# Side-chain replacements in a nanobody against a fungal C2 domain protein

The target was a C2 domain-containing protein from Conidiobolus coronatus, and the sequence used may represent a single domain of it. The modelled binding site lay mostly on β-strands, with some residues in loops.

Target sequence: MTKILVDVIAARNLKGEDGLLGKNDPYLQLKVGNMLTGQKHKTKTHKNVGSQVDFGESFEFDVHENDDLKVRLYDDDTIMDDKIGEAKIPLRGLFEHGQLQSWFPLGEGSKCNGEVLLNIHT

Starting nanobody (VHH) sequence: QVQLVESGGGLVQAGGSLRLSCAASGSISSFNWVGWYRQAPGKQREVVATSTSGYTPYYADSVKGRFTISRDNDKNTVDLQMNNLKPEDTADYYCRALKRGSSSTSDSYWGQGTQVTVSS

Modelled complex:
């Protein structure tokens, strides 16, 4: 187990589910591990943001080299949260290069609903 | 309690350079993560550059190769060197810092901003 930090910096190019003026209340959920040893963190919800949001939060995880970081961006609704998009980020590159820093797409191809800027390091 | 104060903004001709400084009232070494943001009139604030101690900085695509973020432990500042400035770089620039081990934006600190105007 190695301790890592995930800096959640920003999101961009966010698509609204139904186009209600492009306003969302996004938060990011981050998970590592299986259902027996799983770790979960959530950012604060950012109210009434358009296609981009500034997070500025950092979370610790205890990981193995072959773990994935799973992230999901949600629109926080008073009735039911809607998933905007998700990404699965293999952590092997982190152990090879010491850092993963990129805009990670939330979805593939035409299903991509935006991007999240993460800085992942030890 | 930490306070951040930006300086170095002003009016500059396109193609010129400015160096912004963000002075901290506490030790800058206590911040794992620091960043420069900007907000142009009528637009949302956006991240321009970030520095994580001991790691490669992030730069927005629009400023890559022109801007450099650095830490100056002697002056206790986080600086943004801005070269080859363009009119679209006109904005209020803000410094932000996050203490090591923080998991909440309530633990991040913002400066009050410094204005940069780039004339053609």
């Amino acid at each position: 187990m190695t301790k890592i930090l995930v800096d959640v910096i920003a999101a961009r190019n966010l698509k609204g589910e139904d186009g209600l003026l492009g306003k969302n209340d996004p938060y990011l959920q981050l998970k590592v591990g299986n259902m027996l040893t799983g770790q979960k963190h959530k950012t604060k919800t950012h109210k009434n943001v358009g296609s981009q949001v500034d997070f500025g939060e950092s979370f610790e995880f205890d990981v193995h080299e072959n773990d994935d970081l799973k992230v999901r961006l949600y629109d926080d609704d008073t009735i039911m949260d809607d998933k905007i998009g998700e990404a699965k980020i293999p952590l092997r590159g982190l152990f090879e290069h010491g850092q993963l820093q990129s805009w990670f797409p939330l979805g593939e191809g035409s299903k991509c609903n935006g991007e999240v800027l993460l800085n992942i390091h030890t | 309690q930490v306070q951040l104060v930006e300086s170095g903004g002003g009016l500059v001709q396109a193609g010129g350079s400015l160096r912004l400084s963000c002075a901290a009232s506490g030790s800058i070494s206590s911040f794992n993560w620091v960043g420069w943001y900007r907000q142009a009139p009528g637009k949302q604030r956006e991240v321009v550059a970030t520095s994580t101690s001991g790691y490669t900085p992030y730069y927005a695509d629009s400023v890559k190769g022109r801007f450099t973020i650095s830490r100056d432990n002697d002056k206790n500042t986080v600086d943004l060197q801005m070269n080859n400035l363009k009119p679209e770089d006109t904005a209020d620039y803000y410094c932000r810092a996050l203490k090591r081990g923080s998991s909440s934006t309530s633990d991040s600190y913002w400066g009050q901003g410094t204005q940069v105007t780039v004339s053609s």

All structures and effects on binding described here came from a structure prediction model, not from experiments. Residues are numbered sequentially along each chain rather than by an antibody scheme.

In the starting model, the binder's CDR1 lay against target Asp7 and Ile9, while CDR2 reached target residues including Gln99, Gln101, Trp103 and His121. CDR3 met the target stretch from Asp54 to Glu57, and framework residues touched target Ile9, Gln52 and Asp54. Each variant was made from the running best, initially this starting design, and compared with it.

1. Tyr58→Phe in CDR2, together with Ser103→Thr in CDR3, was predicted to destabilize the complex greatly. Binder Tyr58 had rested against target Gln101 and Leu117 and hydrogen-bonded to Trp103, whereas binder Ser103 had only grazed the surface. Phenylalanine keeps the ring but lacks the hydroxyl, so a lost hydrogen bond was a plausible cause. However, the variant could not be placed reliably on the target, and neither replacement was tested alone.

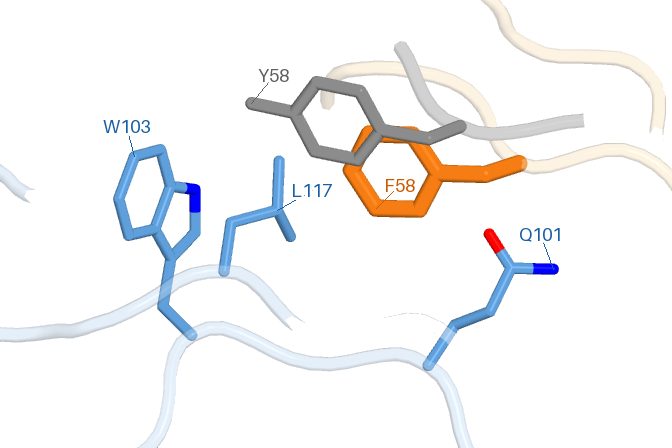
Binder Tyr58→Phe is shown with the old side chain in gray, the new one in orange, and target Gln101, Trp103 and Leu117 in blue. Here and below, any dashes link polar atoms that lie close in one sampled model; only those that persist from model to model count as bonds in the text.

2. Combining Asn32→Asp in CDR1 with Tyr55→Glu in CDR2 was predicted to be strongly destabilizing. Binder Asn32 had made only glancing contact, but binder Tyr55 had lain against target Gln99 and His121 and hydrogen-bonded to Thr122. No dependable pose emerged afterwards. Both replacements added negative charge, which may have been unwelcome near target Asp7 and the end of the target chain.

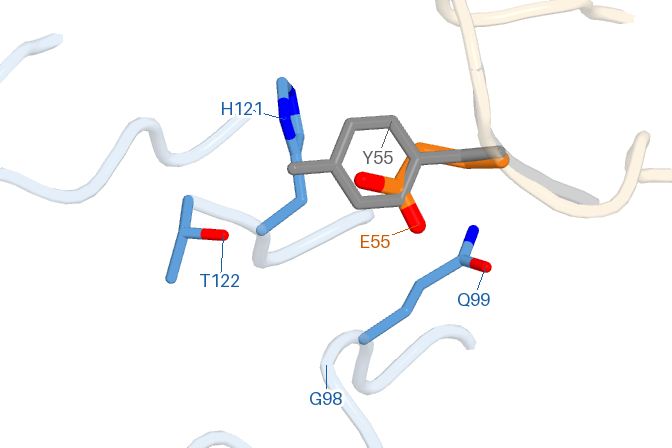
Binder Tyr55→Glu is shown beside target Gly98, Gln99, His121 and Thr122.

3. A large destabilization was predicted for Trp33→Asn in CDR1 with Leu98→Thr in CDR3. Binder Trp33 had covered target Asp7 and Ile9, and binder Leu98 had leaned on target Glu57. Smaller, more polar side chains probably gave up useful packing, although the new pose was too uncertain to show this and the two effects could not be separated.

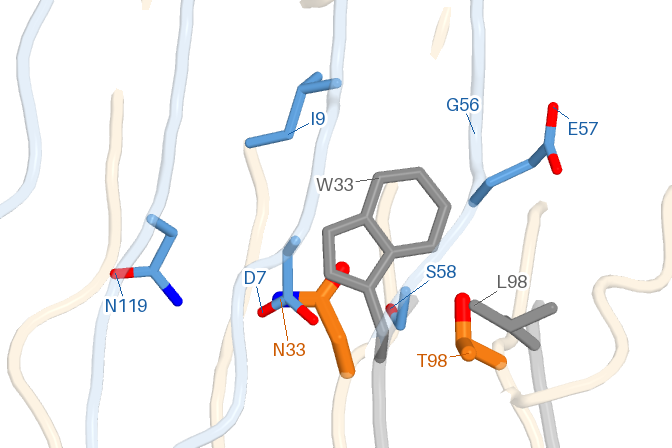
Binder Trp33→Asn and Leu98→Thr appear with target Asp7, Ile9, Gly56, Glu57, Ser58 and Asn119.

4. Arg96→Lys in CDR3 was predicted to destabilize the complex. The arginine had formed a salt bridge with target Asp54, hydrogen-bonded to the backbone of target Phe55 and packed against target Gly56. Lysine kept only the salt bridge. Charge alone thus seemed insufficient, perhaps because arginine's broad guanidinium group can reach partners that lysine's amine cannot. The starting design remained the running best.

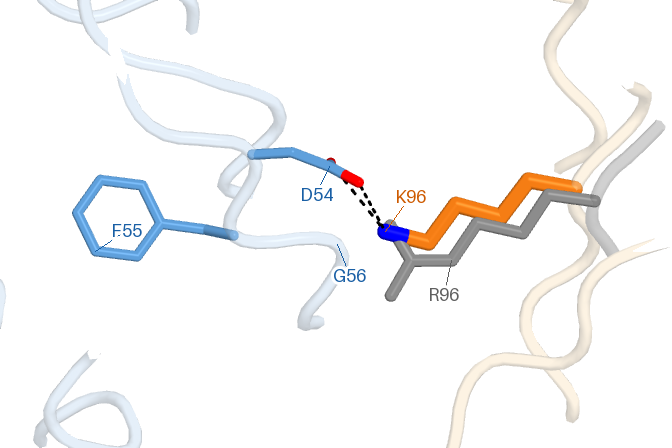
Binder Arg96→Lys is shown with target Asp54, Phe55 and Gly56.

5. Asn32→Ser with Leu98→Ile was predicted to stabilize the complex. Where the asparagine had merely brushed the target, serine hydrogen-bonded to target Asp7 and Ser58. Isoleucine sat against target Gly56 instead of Glu57, and binder Trp33 also reached that glycine, although binder Tyr37 lost its hydrogen bond to target Asp54. A short hydroxyl-bearing side chain and a β-branched hydrophobic one may have fitted the strands more closely. Neither could be credited alone, and both were carried forward.

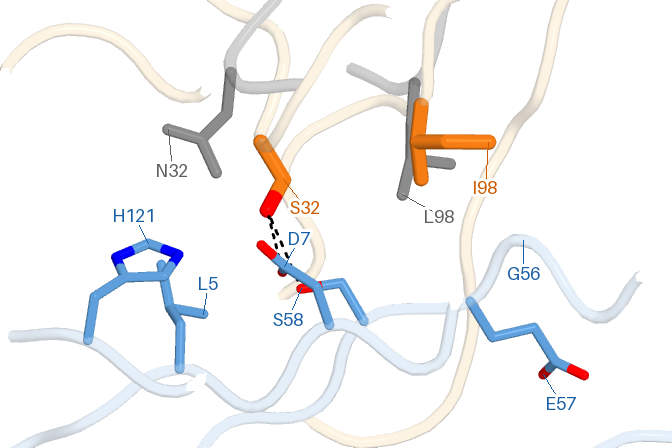
Binder Asn32→Ser and Leu98→Ile appear among target Leu5, Asp7, Gly56, Glu57, Ser58 and His121.

6. In CDR2, Pro57→Leu was predicted to destabilize the complex severely. The backbone hydrogen bond to target Gln101 survived, but the binder shifted. Its Ser32 lost the bonds to target Asp7 and Ser58, and its Thr52 left target His121, while its Trp33 and Thr56 gained packing. Proline restricts backbone motion, so it may have held the loop in a shape that suited the rest of the interface.

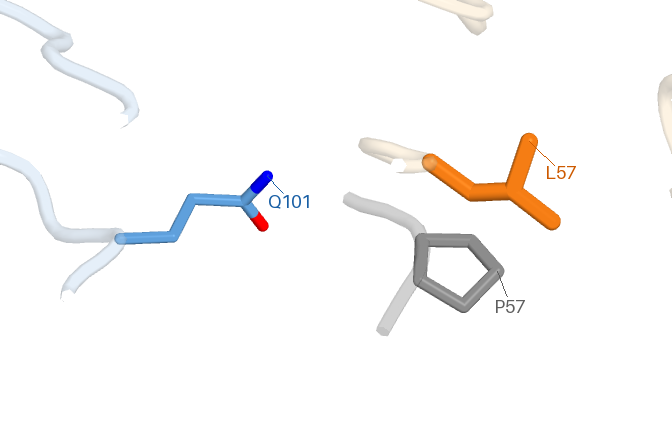
Binder Pro57→Leu is shown next to target Gln101.

7. Ile98→Ala was predicted to be destabilizing. Isoleucine had packed against target Gly56, which alanine scarcely reached. Glycine has no side chain and leaves the strand backbone exposed, so a methyl group was probably too small to cover that patch.

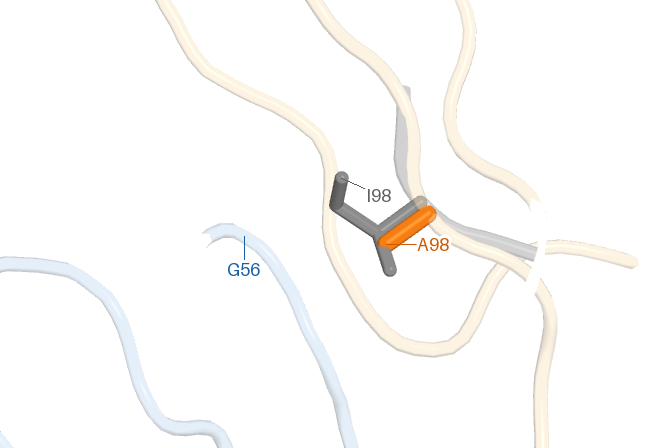
Binder Ile98→Ala is shown beside target Gly56.

8. The CDR3 pair Ser106→Gly and Ser108→Ala was predicted to destabilize the complex greatly. Before and after, binder position 106 had no persistent contact and position 108 only skimmed target Gly56. Binder Trp33 lost its packing on that glycine, but the contacts did little to explain so large an effect. A change in loop shape or flexibility was one possibility.

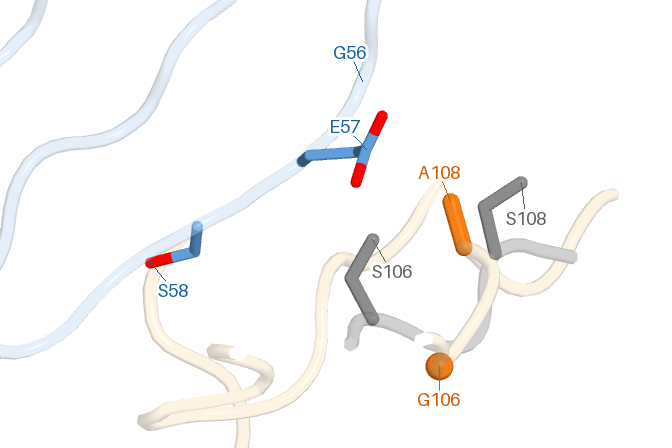
Binder Ser106→Gly and Ser108→Ala appear with target Gly56, Glu57 and Ser58.

9. For Arg96→Gln with Ser108→Thr, the prediction was a much less stable complex. Both new residues hydrogen-bonded to the backbone of target Gly56, but the salt bridge to target Asp54 disappeared. So did the bonds from binder Ser32 to target Asp7 and Ser58, and from binder Pro57 to target Gln101. The new bonds apparently did not make up for these wider losses, and variant 5 remained the running best.

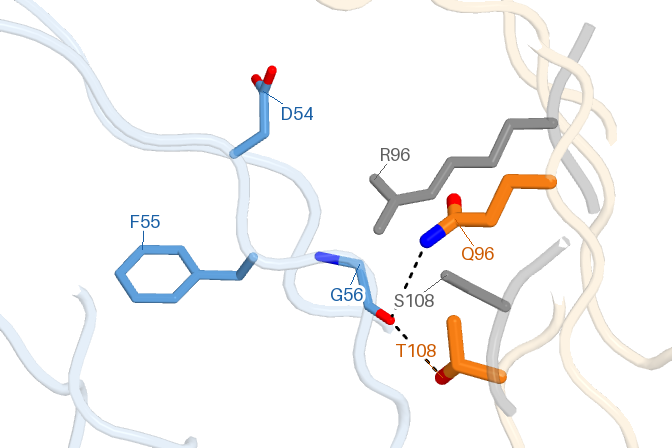
Binder Arg96→Gln and Ser108→Thr are shown with target Asp54, Phe55 and Gly56.

10. Tyr55→Lys was predicted to stabilize the complex and joined the running best. Lysine preserved the packing against target Gln99 and His121 and a hydrogen bond to Thr122, while trading a bond to the Thr122 backbone for one to the backbone of target Gly98. Its long aliphatic stem seemed able to stand in for the ring, and its amine would suit a backbone carbonyl.

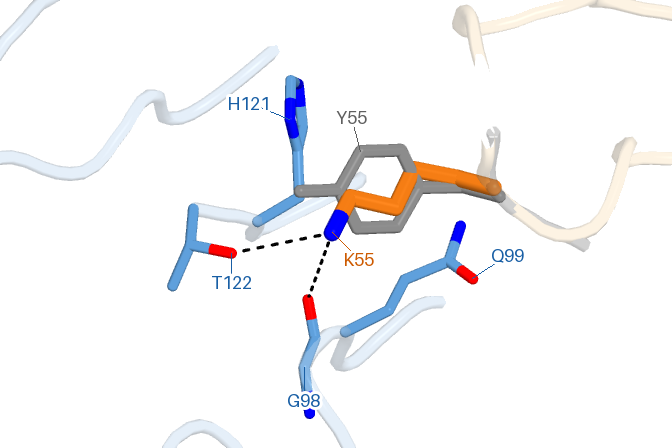
Binder Tyr55→Lys appears beside target Gly98, Gln99, His121 and Thr122.

11. Ser106→Leu was predicted to destabilize the complex sharply. In the running best, this serine now lay against target Glu57. Leucine met target Ser58 instead, and the backbone of binder framework residue Arg45 lost its hydrogen bond to target Gln52. A bulky hydrophobic group may have fitted this polar stretch poorly. Together with variant 8, this hinted that the loop preferred serine here.

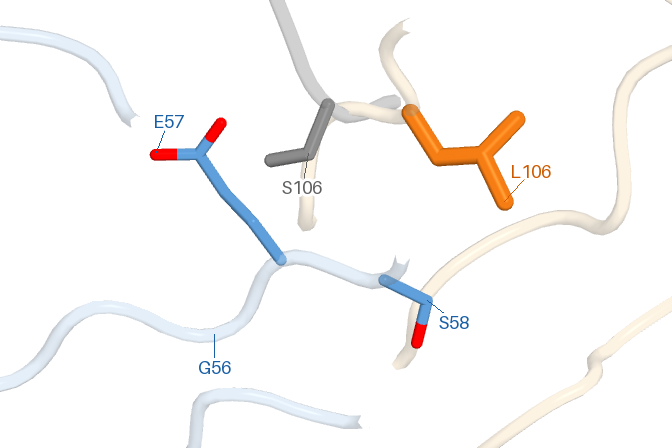
Binder Ser106→Leu is shown with target Gly56, Glu57 and Ser58.

12. In CDR3, Gly101→Leu was predicted to stabilize the complex and was carried forward. The glycine had grazed target Ser58 and Glu60, and leucine made no lasting contact at all. Elsewhere, binder Thr50 gained packing on target Ile9, binder Arg100 met target Ser58, and binder Thr52 replaced Ser32 in bonding to target Asp7. Binder Ser106 lost its packing on target Glu57. The benefit was presumably indirect, perhaps arising from a less flexible loop.

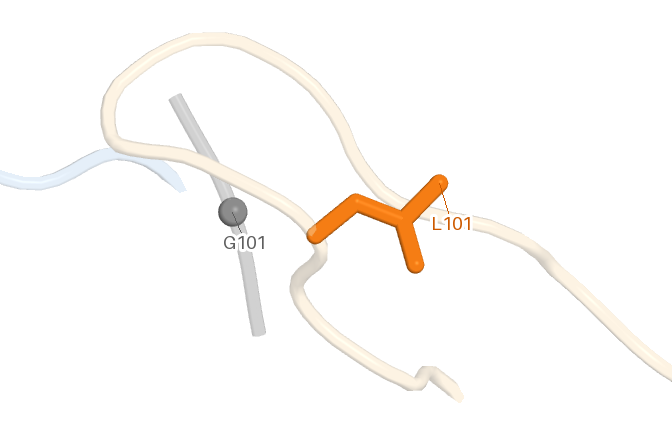
Binder Gly101→Leu is shown with the old binder laid onto the new pose and no target residue near enough to draw.

13. Ile98→Tyr with Arg100→Lys, both in CDR3, was predicted to be strongly destabilizing. Tyrosine lay against target Ser58 rather than Gly56 and Glu57. Lysine retained the contact with target Leu5 and the salt bridge to Glu60, but lost arginine's packing on target Ser58 and Glu60. Binder Trp33 also left target Gly56, and binder Thr52 lost its bond to target Asp7. The ring may have been too large for the space, though either replacement could have been responsible.

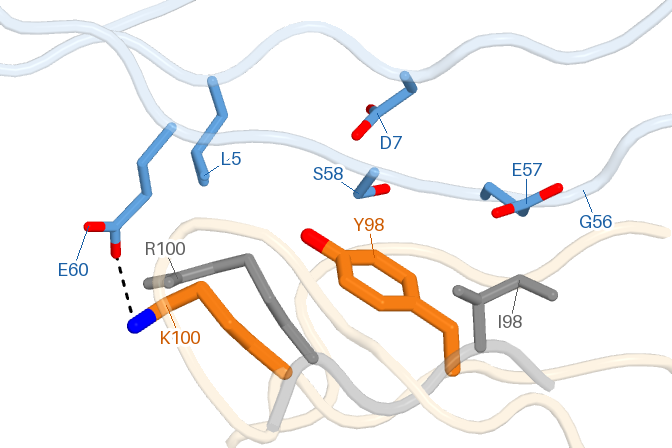
Binder Ile98→Tyr and Arg100→Lys appear among target Leu5, Asp7, Gly56, Glu57, Ser58 and Glu60.

14. Pairing Arg96→Lys with Ser104→Arg in CDR3 was predicted to destabilize the complex. Lysine formed a salt bridge with target Asp54 in place of arginine's bond to the target Phe55 backbone, echoing variant 4. Binder Arg104 hardly touched target His41, against which serine had packed, and binder Ser103 lost its backbone hydrogen bond to that histidine. Both replacements may have contributed.

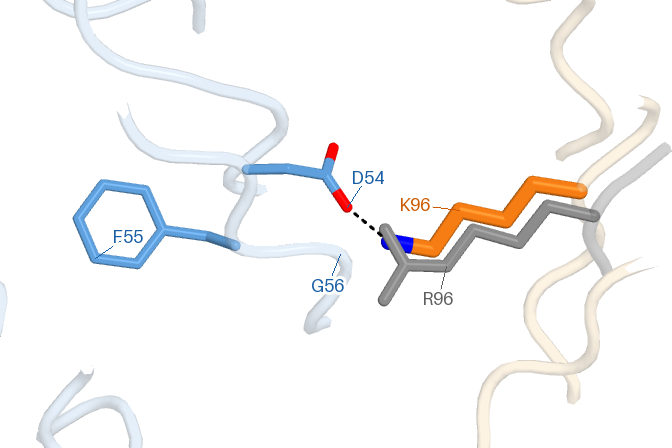
Binder Arg96→Lys appears beside target Asp54, Phe55 and Gly56.

15. Tyr58→Gly was predicted to destabilize the complex greatly. The tyrosine had hydrogen-bonded to target Trp103 and packed against it and Leu117, whereas glycine only brushed target Gln101. Despite some new contacts elsewhere, binder Trp33 lost its packing on target Asp7 and Gly56, as did binder Tyr37 on target Asp54. The tyrosine therefore appeared to anchor the pose, consistent with variant 1.

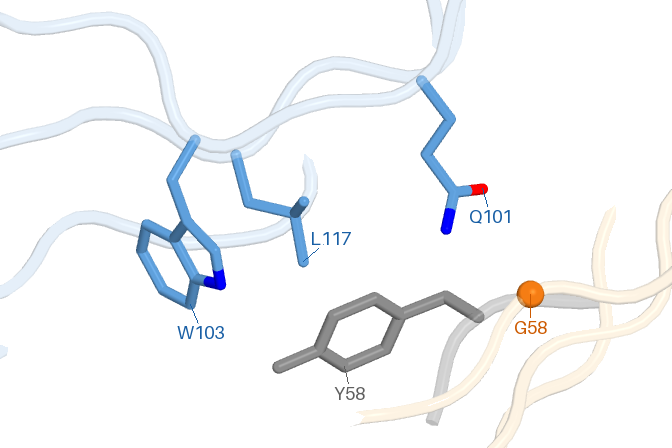
Binder Tyr58→Gly is shown with target Gln101, Trp103 and Leu117.

The overall best was variant 12, which carried Asn32→Ser, Tyr55→Lys, Leu98→Ile and Gly101→Leu. Its interface was confidently modelled, and it was predicted to form a far more stable complex than the starting design.

Final sequence: QVQLVESGGGLVQAGGSLRLSCAASGSISSFSWVGWYRQAPGKQREVVATSTSGKTPYYADSVKGRFTISRDNDKNTVDLQMNNLKPEDTADYYCRAIKRLSSSTSDSYWGQGTQVTVSS

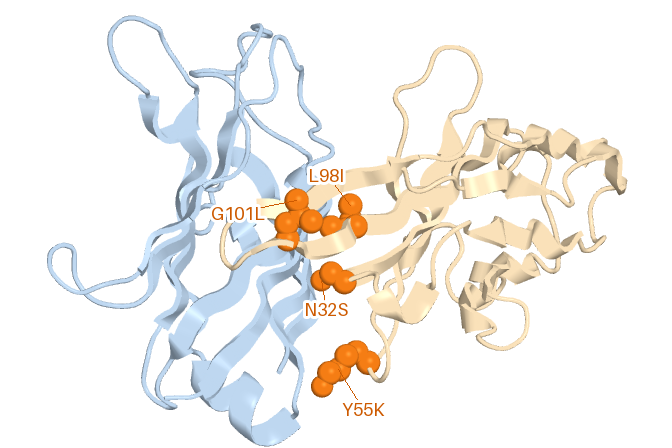
The whole final complex is shown with the target in pale blue, the binder in pale orange and the side chains that differ from the start as orange spheres.

Overall, the predictions favored a binder that covered the target's exposed strands and hydrogen-bonded to their backbone. Aromatic residues carried much of the packing, with binder Trp33 over target Asp7, Ile9 and Gly56, and binder Tyr58 against target Trp103 and Leu117. The favored binder also had a medium-sized aliphatic side chain at 98 over target Gly56, arginine at 96 beside target Asp54 and Phe55, and lysine at 55 near target Gly98 and Thr122. Binder Ser32 bonded to target Ser58, and binder Arg100 paired with target Glu60, though neither position was varied alone. Binder Pro57, Leu101 and Ser106 were preferred as well, possibly for loop shape.

The predictions disfavored removing the binder's ring at 58, shrinking 98 to alanine, treating lysine as equivalent to arginine at 96, and placing leucine at 57 or 106. With less certainty about the individual positions, they also argued against acidic residues at binder 32 and 55, small polar ones at 33 and 98, and a large aromatic at 98.